# Editing a minibinder against Rhizobium steroid delta-isomerase

The surface this minibinder covered on Rhizobium steroid delta-isomerase had three parts: a highly charged helix, a proline-containing loop, and a patch of strands rich in hydrophobic side chains. The complexes were modeled and the binding outcomes predicted from them; neither was measured.

Target sequence: MPSIPGAEEVISSQLNAYNRKDIDEFMRWWSDDCHYLAFPNDTLCVGQADIRKRHIERFLEPDLHGELLSRMVMGNTVVDHELVTRNFPEGKGQVEVICIYEVQDGKIAKAWFKMGERRLV

Starting binder: QEASELFEEVLSEFLDLFMEKFRKLLKEMRENGEDPDDPDTRENLVKKALDKVKKALNNKYGDDLSEDQKDELDDRMDRFAEVYLSDYK

In silico complex, binder last:
């Protein structure tokens, strides 16, 4: 039987679910008391209920997609550099994001997001 | 069953209407030389667009939805607008 999944597997599984807009599978990878932050310390969500409510709405965007550009793994810390496609208010566009995840016991305990500049396509 | 289908239909129409109305207001703002990235300005646009769409949908569907469904719809519309405007993933 597989053990508790490692940090990289957790983040990959979460991103795959994000890209399928599969809210139930996406939420499986977040801890009960997780923190979801705008880098460096602005709290956007606390706990699974907040994360779910946010992503139910995000997943309504038809072109939503996070493309992994590069990844660094340091123990339980994963840092993803993503190119995220969104349906921005101004139109369809893309933004680069640095995503920092802390994984504990096979689930995301804390995440920080540093946004780049968006560009319309 | 039918109530669930109607709720999802209304929510889908909300999404289309809000995106259309907000983008139109944003275009007009830029044509008038206002800064759409100013937080106070975007917040006011959201309130205006949201109010208009909520009124239109209530006029069209209000008699067909329960009070609990109307409350849930209002909550969903508010949350969508907030998340849609958020820059964060």
């Amino acid at each position: 039987m597989p053990s508790i999944p490692g940090a990289e597997e957790v983040i990959s599984s979460q991103l795959n679910a994000y890209n399928r807009k599969d809210i139930d599978e996406f939420m499986r990878w977040w801890s009960d008391d997780c923190h979801y932050l705008a880098f460096p310390n602005d709290t956007l969500c606390v706990g699974q209920a907040d994360i779910r409510k946010r992503h139910i709405e995000r997943f309504l965007e038809p072109d939503l997609h996070g493309e992994l550009l590069s990844r660094m793994v340091m123990g339980n810390t994963v840092v993803d550099h993503e190119l995220v496609t969104r349906n921005f208010p101004e139109g369809k566009g893309q933004v680069e994001v640095i995503c920092i995840y802390e994984v504990q016991d096979g689930k995301i305990a804390k995440a920080w997001f540093k946004m780049g500049e968006r560009r319309l396509v | 069953q039918e109530a669930s289908e109607l709720f999802e239909e209304v929510l889908s129409e909300f999404l289309d209407l809000f995106m259309e109305k907000f983008r139109k207001l944003l275009k007009e703002m830029r044509e008038n030389g206002e800064d759409p990235d100013d937080p106070d300005t975007r917040e006011n646009l959201v309130k205006k667009a949201l109010d208009k769409v909520k009124k239109a949908l209530n006029n069209k569907y209000g008699d067909d939805l329960s009070e609990d469904q109307k409350d849930e719809l209002d909550d969903r519309m508010d949350r969508f607008a907030e998340v849609y405007l958020s820059d964060y993933k």

The binder's third helix lay against target Lys53, Arg54, Glu57, Arg58 and Leu60. Its first helix met the target loop at Pro89 and Glu90, and its C-terminal tail reached target Phe113 and Met115. Each design was made from, and compared with, the best so far, called the parent.

## Design 1: tyrosine 84 to histidine

Binder Tyr84, in helix 3, rested against target Phe88 and Pro89 and hydrogen-bonded to the Phe88 backbone. The histidine variant's predicted grip was about as tight as before, so the parent stayed. His84 hydrogen-bonded to target Glu61 and the Asn87 backbone, while binder Arg23 lost its bonds to the loop. Gains and losses may have canceled.

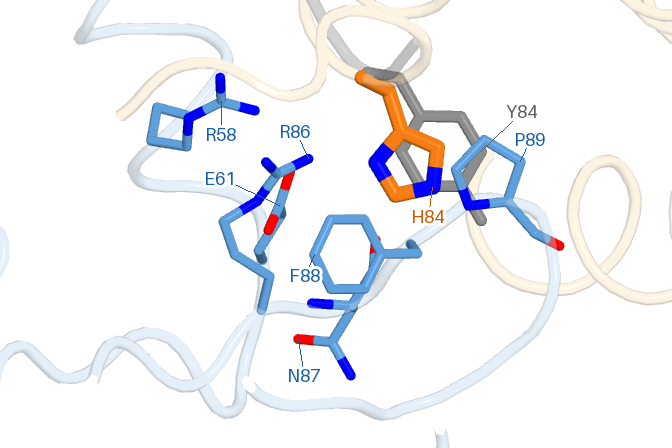
Tyrosine 84 (gray) to histidine (orange), with target residues including Glu61, Asn87 and Pro89 in blue. In every panel, a dashed line is a polar contact in that particular model; only those that persist from model to model count as bonds in the text.

## Design 2: phenylalanine 22 to leucine

Binder Phe22, in helix 1, touched target Pro89. Relative to the parent, leucine made the predicted interaction far stronger, and the edit was kept. Leu22 still touched Pro89, now joined by binder Leu26, and binder Tyr84 switched its hydrogen bond to the target Asn87 backbone. The smaller side chain perhaps let the helix settle better against the loop.

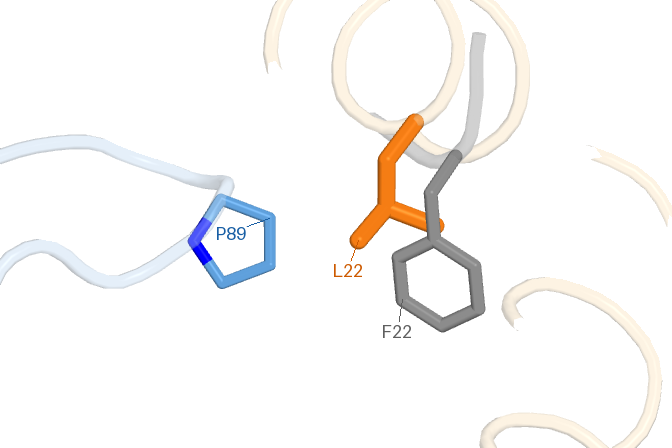
Phenylalanine 22 to leucine, beside target Pro89.

## Design 3: valine 83 to tryptophan

Binder Val83, in helix 3, nestled among target Arg54, Glu57 and Arg58. In predicted binding, the parent held a large advantage over the tryptophan variant. The variant could not be placed reliably, probably because an indole is too bulky for that niche.

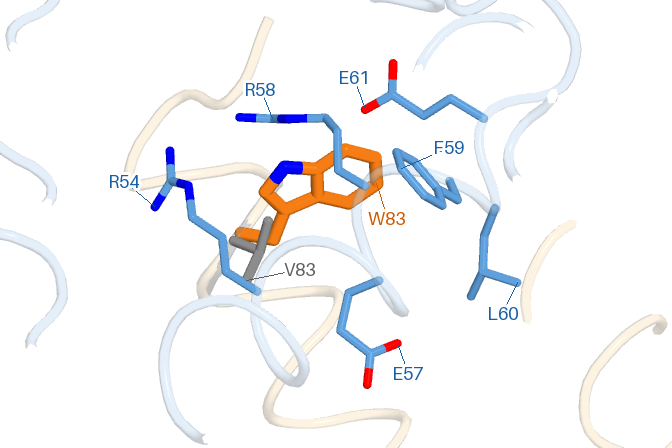
Valine 83 to tryptophan, overlaid on the parent's pose, with target Arg54, Glu57 and Arg58.

## Design 4: tyrosine 84 to phenylalanine

Binder Tyr84 now touched target Glu61 and Pro89 and bonded to the Asn87 backbone. With phenylalanine, the binder was expected to bind much as before, and the parent stayed. The hydroxyl's bond was gone, but the ring also contacted target Phe88, and binder Asp87 paired with target Arg118, possibly compensating.

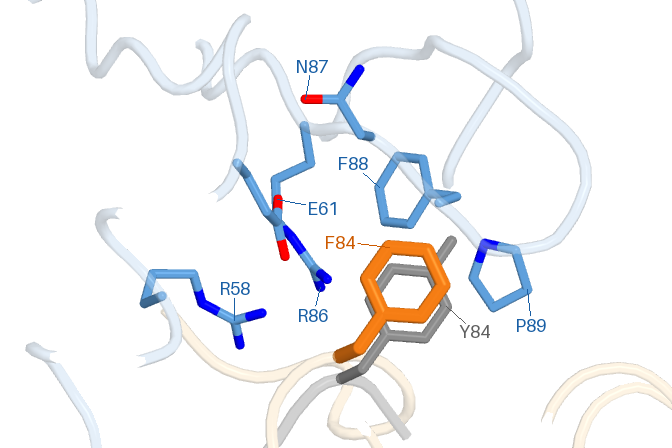
Tyrosine 84 to phenylalanine, with target Glu61, Asn87, Phe88 and Pro89.

## Design 5: aspartate 87 to valine

Binder Asp87, in the tail, only grazed target Arg58, Arg86 and Met115. Valine was predicted to be a sharply affinity-reducing edit, and no trustworthy complex emerged. The nearby arginines may favor a negative charge, or the branched side chain may have distorted the tail.

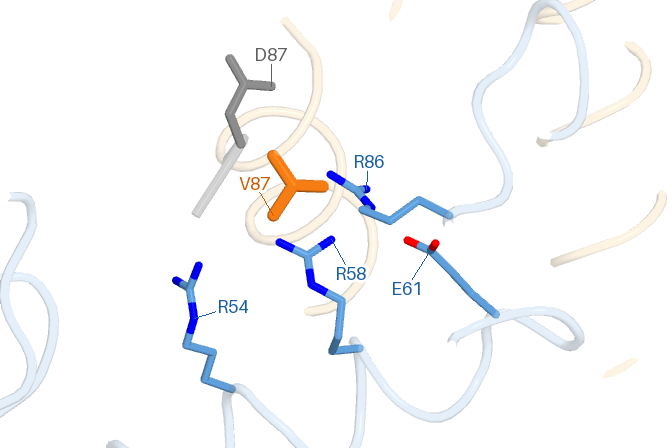
Aspartate 87 to valine, overlaid on the parent's pose, with target Arg54, Arg58 and Arg86.

## Design 6: phenylalanine 80 to tyrosine

Binder Phe80, in helix 3, lay across target Glu57 and Leu60. The tyrosine variant's modeled grip was looser than before. Tyr80 kept both partners, but binder Tyr84 lost its contact with target Glu61 and its backbone bond to target Arg86. Accommodating the hydroxyl may have nudged the helix.

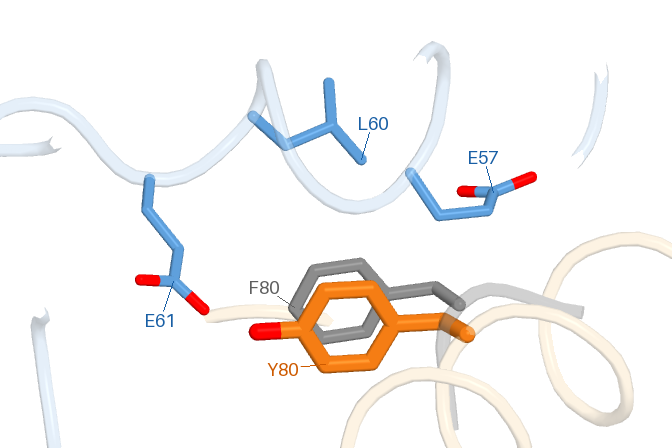
Phenylalanine 80 to tyrosine, with target Glu57, Leu60 and Glu61.

## Design 7: aspartate 87 to asparagine

This edit preserved the size of binder Asp87, which skimmed target Arg58, Arg86 and Met115, while removing its charge. It made the predicted interaction weaker than the parent's. Asn87 had the same light contacts, but binder Val83 and Tyr84 lost backbone bonds to those arginines. Together with the valine result, this suggested that the charge mattered.

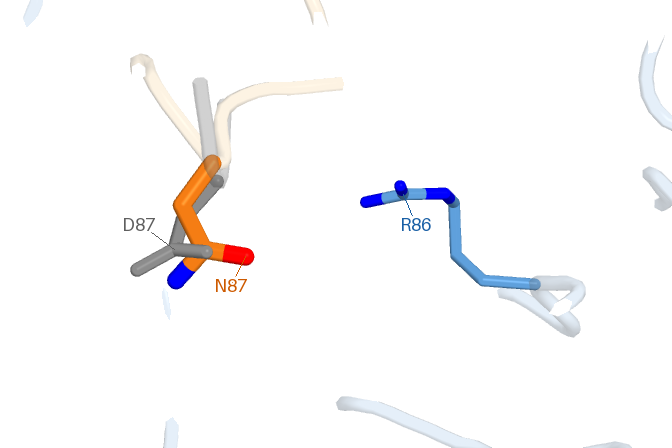
Aspartate 87 to asparagine, beside target Arg86.

## Design 8: arginine 76 to glutamine

Binder Arg76, in helix 3, formed a salt bridge with target Glu57. Against glutamine, the computed binding advantage went overwhelmingly to the parent. The variant had no dependable binding position, plausibly because a shorter, neutral side chain cannot replace the ion pair.

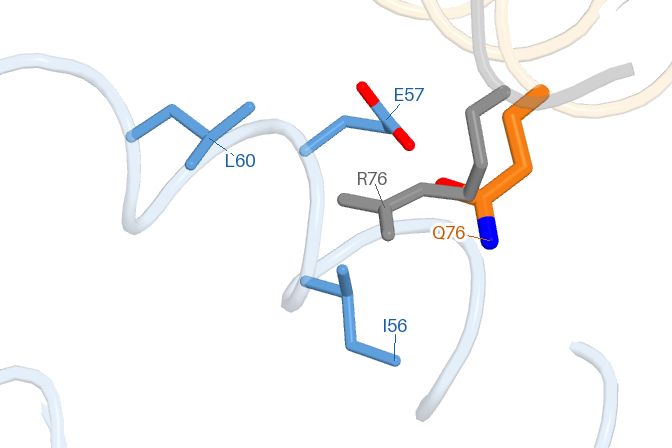
Arginine 76 to glutamine, with target Ile56, Glu57 and Leu60.

## Design 9: lysine 89 to valine

The binder's terminal Lys89 touched target Tyr18 and Phe113 and formed a salt bridge with target Glu82. With valine, the binder was predicted to bind less avidly. Val89 contacted target Val84, Val97 and Phe113, but this hydrophobic packing apparently did not repay the lost salt bridge.

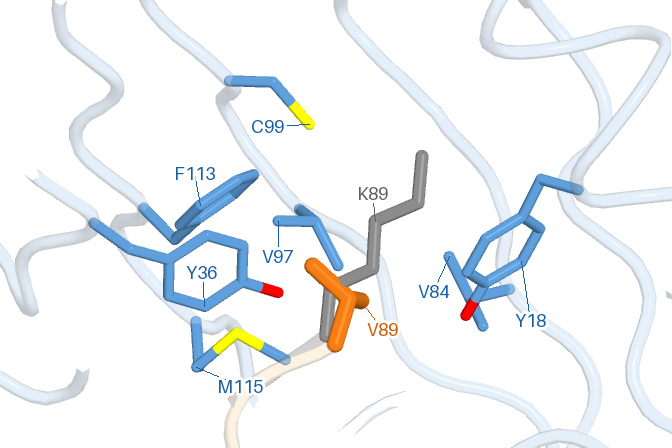
Lysine 89 to valine, with target Tyr18, Val84, Val97 and Phe113.

## Design 10: tyrosine 88 to tryptophan

Binder Tyr88, in the tail, covered target Ala38, Leu44, Phe113 and Met115. Tryptophan reduced the predicted affinity. Trp88 kept all the same partners, so the contacts did not explain the loss.

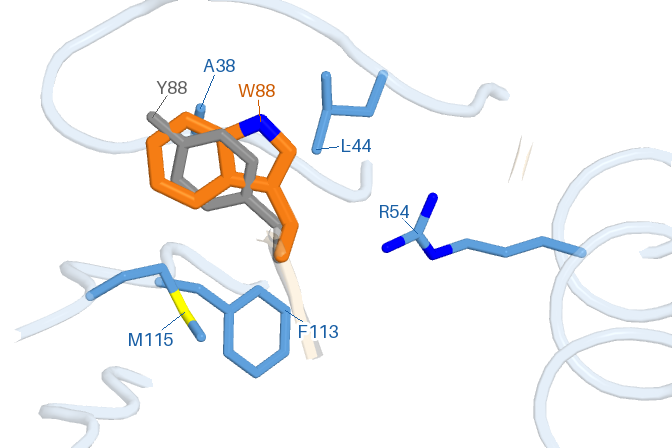
Tyrosine 88 to tryptophan, with target Ala38, Leu44, Phe113 and Met115.

## Design 11: leucine 26 to tyrosine

Binder Leu26, in helix 1, leaned on target Pro89 and Glu90. The tyrosine variant's predicted grip was tighter, and it became the parent. Tyr26 kept both contacts, and binder Tyr84 regained its bond to the target Phe88 backbone. Aromatic rings often sit well against proline, which may have helped here, although position 22 had preferred leucine.

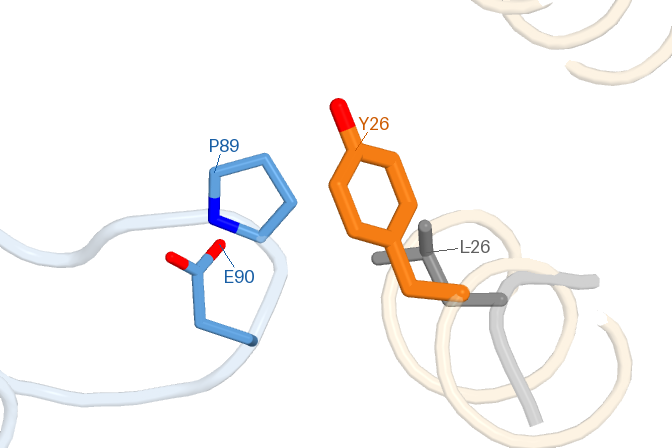
Leucine 26 to tyrosine, with target Pro89 and Glu90.

## Design 12: valine 83 to leucine

Binder Val83 still sat among target Arg54, Glu57 and Arg58. Relative to the parent, leucine made the modeled interaction far weaker. Leu83 touched the same residues but lost the backbone bond to Arg58, and binder Ser86 lost bonds to Arg54 and Arg58. One extra carbon may have displaced the start of the tail.

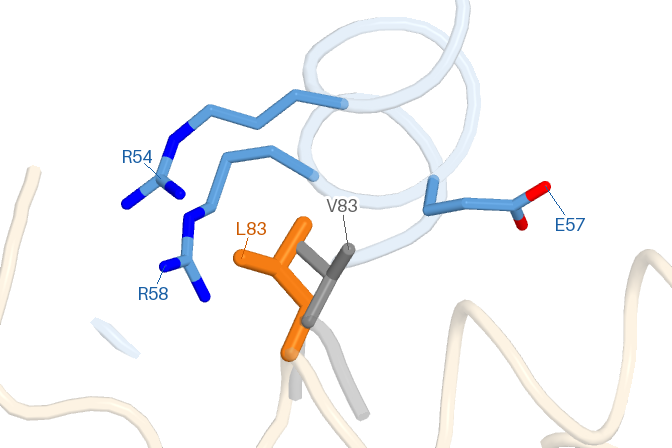
Valine 83 to leucine, with target Arg54, Glu57 and Arg58.

## Design 13: arginine 76 to tyrosine

Binder Arg76 lay against target Glu57 and paired with its charge. Predicted binding favored the parent over the tyrosine variant by a wide margin. As with glutamine, the complex was uncertain, suggesting that bulk could not substitute for positive charge.

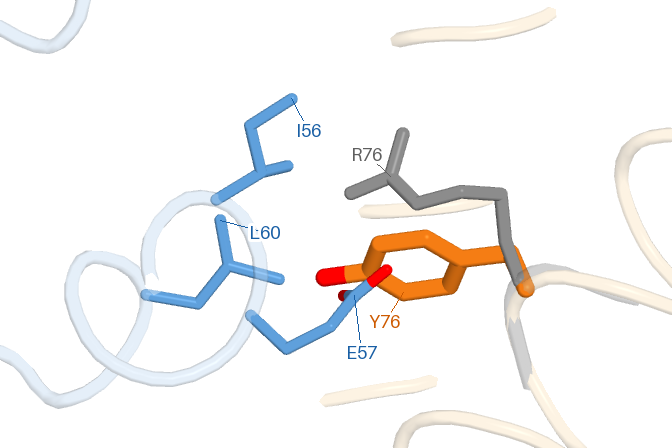
Arginine 76 to tyrosine, overlaid on the parent's pose, with target Ile56, Glu57 and Leu60.

## Design 14: arginine 42 to glutamine

Binder Arg42, in helix 2, sat near another positive charge, target Arg118. With glutamine, the binder was expected to bind more avidly, and the edit was carried forward. Gln42 only brushed Arg118. Binder Asp37 lost its salt bridge to that arginine, but binder Asp87 gained bridges to target Arg86 and Arg118 and contact with target Met115. Removing the repulsion probably helped the tail engage.

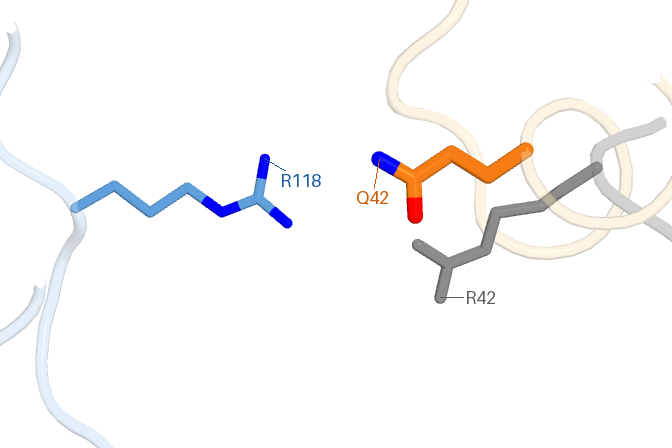
Arginine 42 to glutamine, beside target Arg118.

## Design 15: valine 83 to leucine

This edit recurred on the Gln42 parent, where binder Val83 still contacted target Arg54, Glu57 and Arg58. Leucine again cut predicted affinity severely. This time no reliable placement emerged, consistent with a niche too small for it.

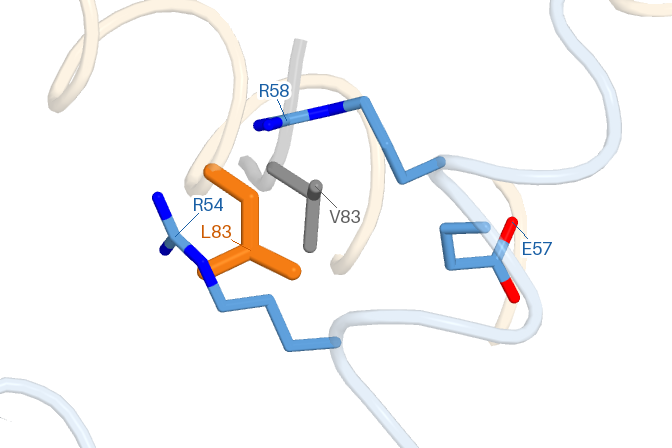
Valine 83 to leucine, among target Arg54, Glu57 and Arg58.

## Design 16: tyrosine 84 to phenylalanine

Binder Tyr84 still touched target Glu61 and Pro89 and bonded to the Asn87 backbone. The phenylalanine variant's predicted grip was far looser, and its position on the target was uncertain. The same edit had been neutral in design 4, so the hydroxyl may have mattered more once binder Tyr26 and Gln42 were present.

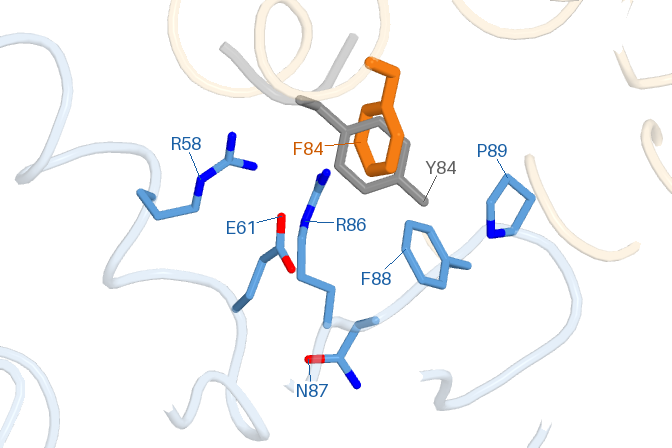
Tyrosine 84 to phenylalanine, overlaid on the parent's pose, with target Glu61, Asn87 and Pro89.

## Design 17: arginine 23 to tyrosine

Binder Arg23, in helix 1, made only glancing contact with target Pro89. Tyrosine made the predicted interaction far weaker than the parent's. Tyr23 settled against target Glu90, and the contacts offered no clear reason for the drop.

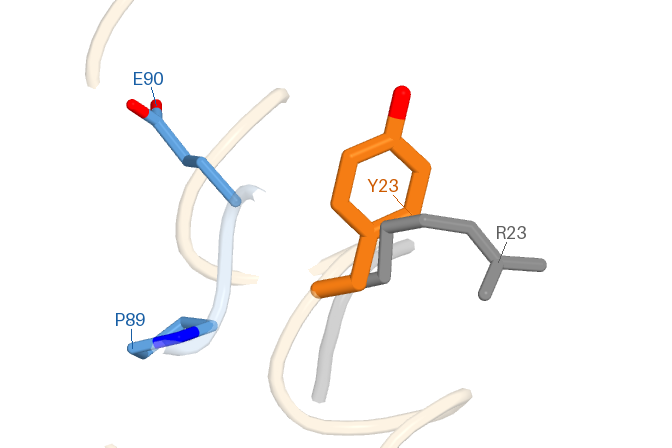
Arginine 23 to tyrosine, with target Pro89 and Glu90.

## What this target wants from a binder

Design 14 was the best overall, with far better predicted binding than the start. It combined phenylalanine 22 to leucine, leucine 26 to tyrosine and arginine 42 to glutamine.

Final binder: QEASELFEEVLSEFLDLFMEKLRKLYKEMRENGEDPDDPDTQENLVKKALDKVKKALNNKYGDDLSEDQKDELDDRMDRFAEVYLSDYK

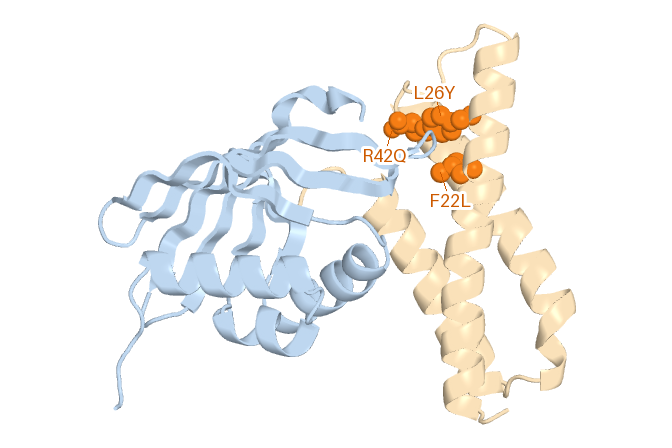
The final complex, with the target pale blue, the binder pale orange and the edited side chains as orange spheres.

Against the target helix, the predictions favored a binder with positive Arg76 facing target Glu57, nonpolar Phe80 and compact Val83. At the target's Pro89 loop, they favored aliphatic Leu22, aromatic Tyr26 and Tyr84 with its hydroxyl, all on the binder. In the binder's tail, they preferred acidic Asp87 among the target's arginines, Tyr88 on the hydrophobic patch and basic Lys89 beside target Glu82. Neutral glutamine suited binder position 42, near target Arg118, better than a positive charge did.

The predictions argued against enlarging binder positions 80, 83 or 88, removing the charge at 76, 87 or 89, or putting tyrosine at 23. They also cautioned against assuming that a lightly contacting residue is free to change, or that an edit tolerated on one parent will be tolerated on the next.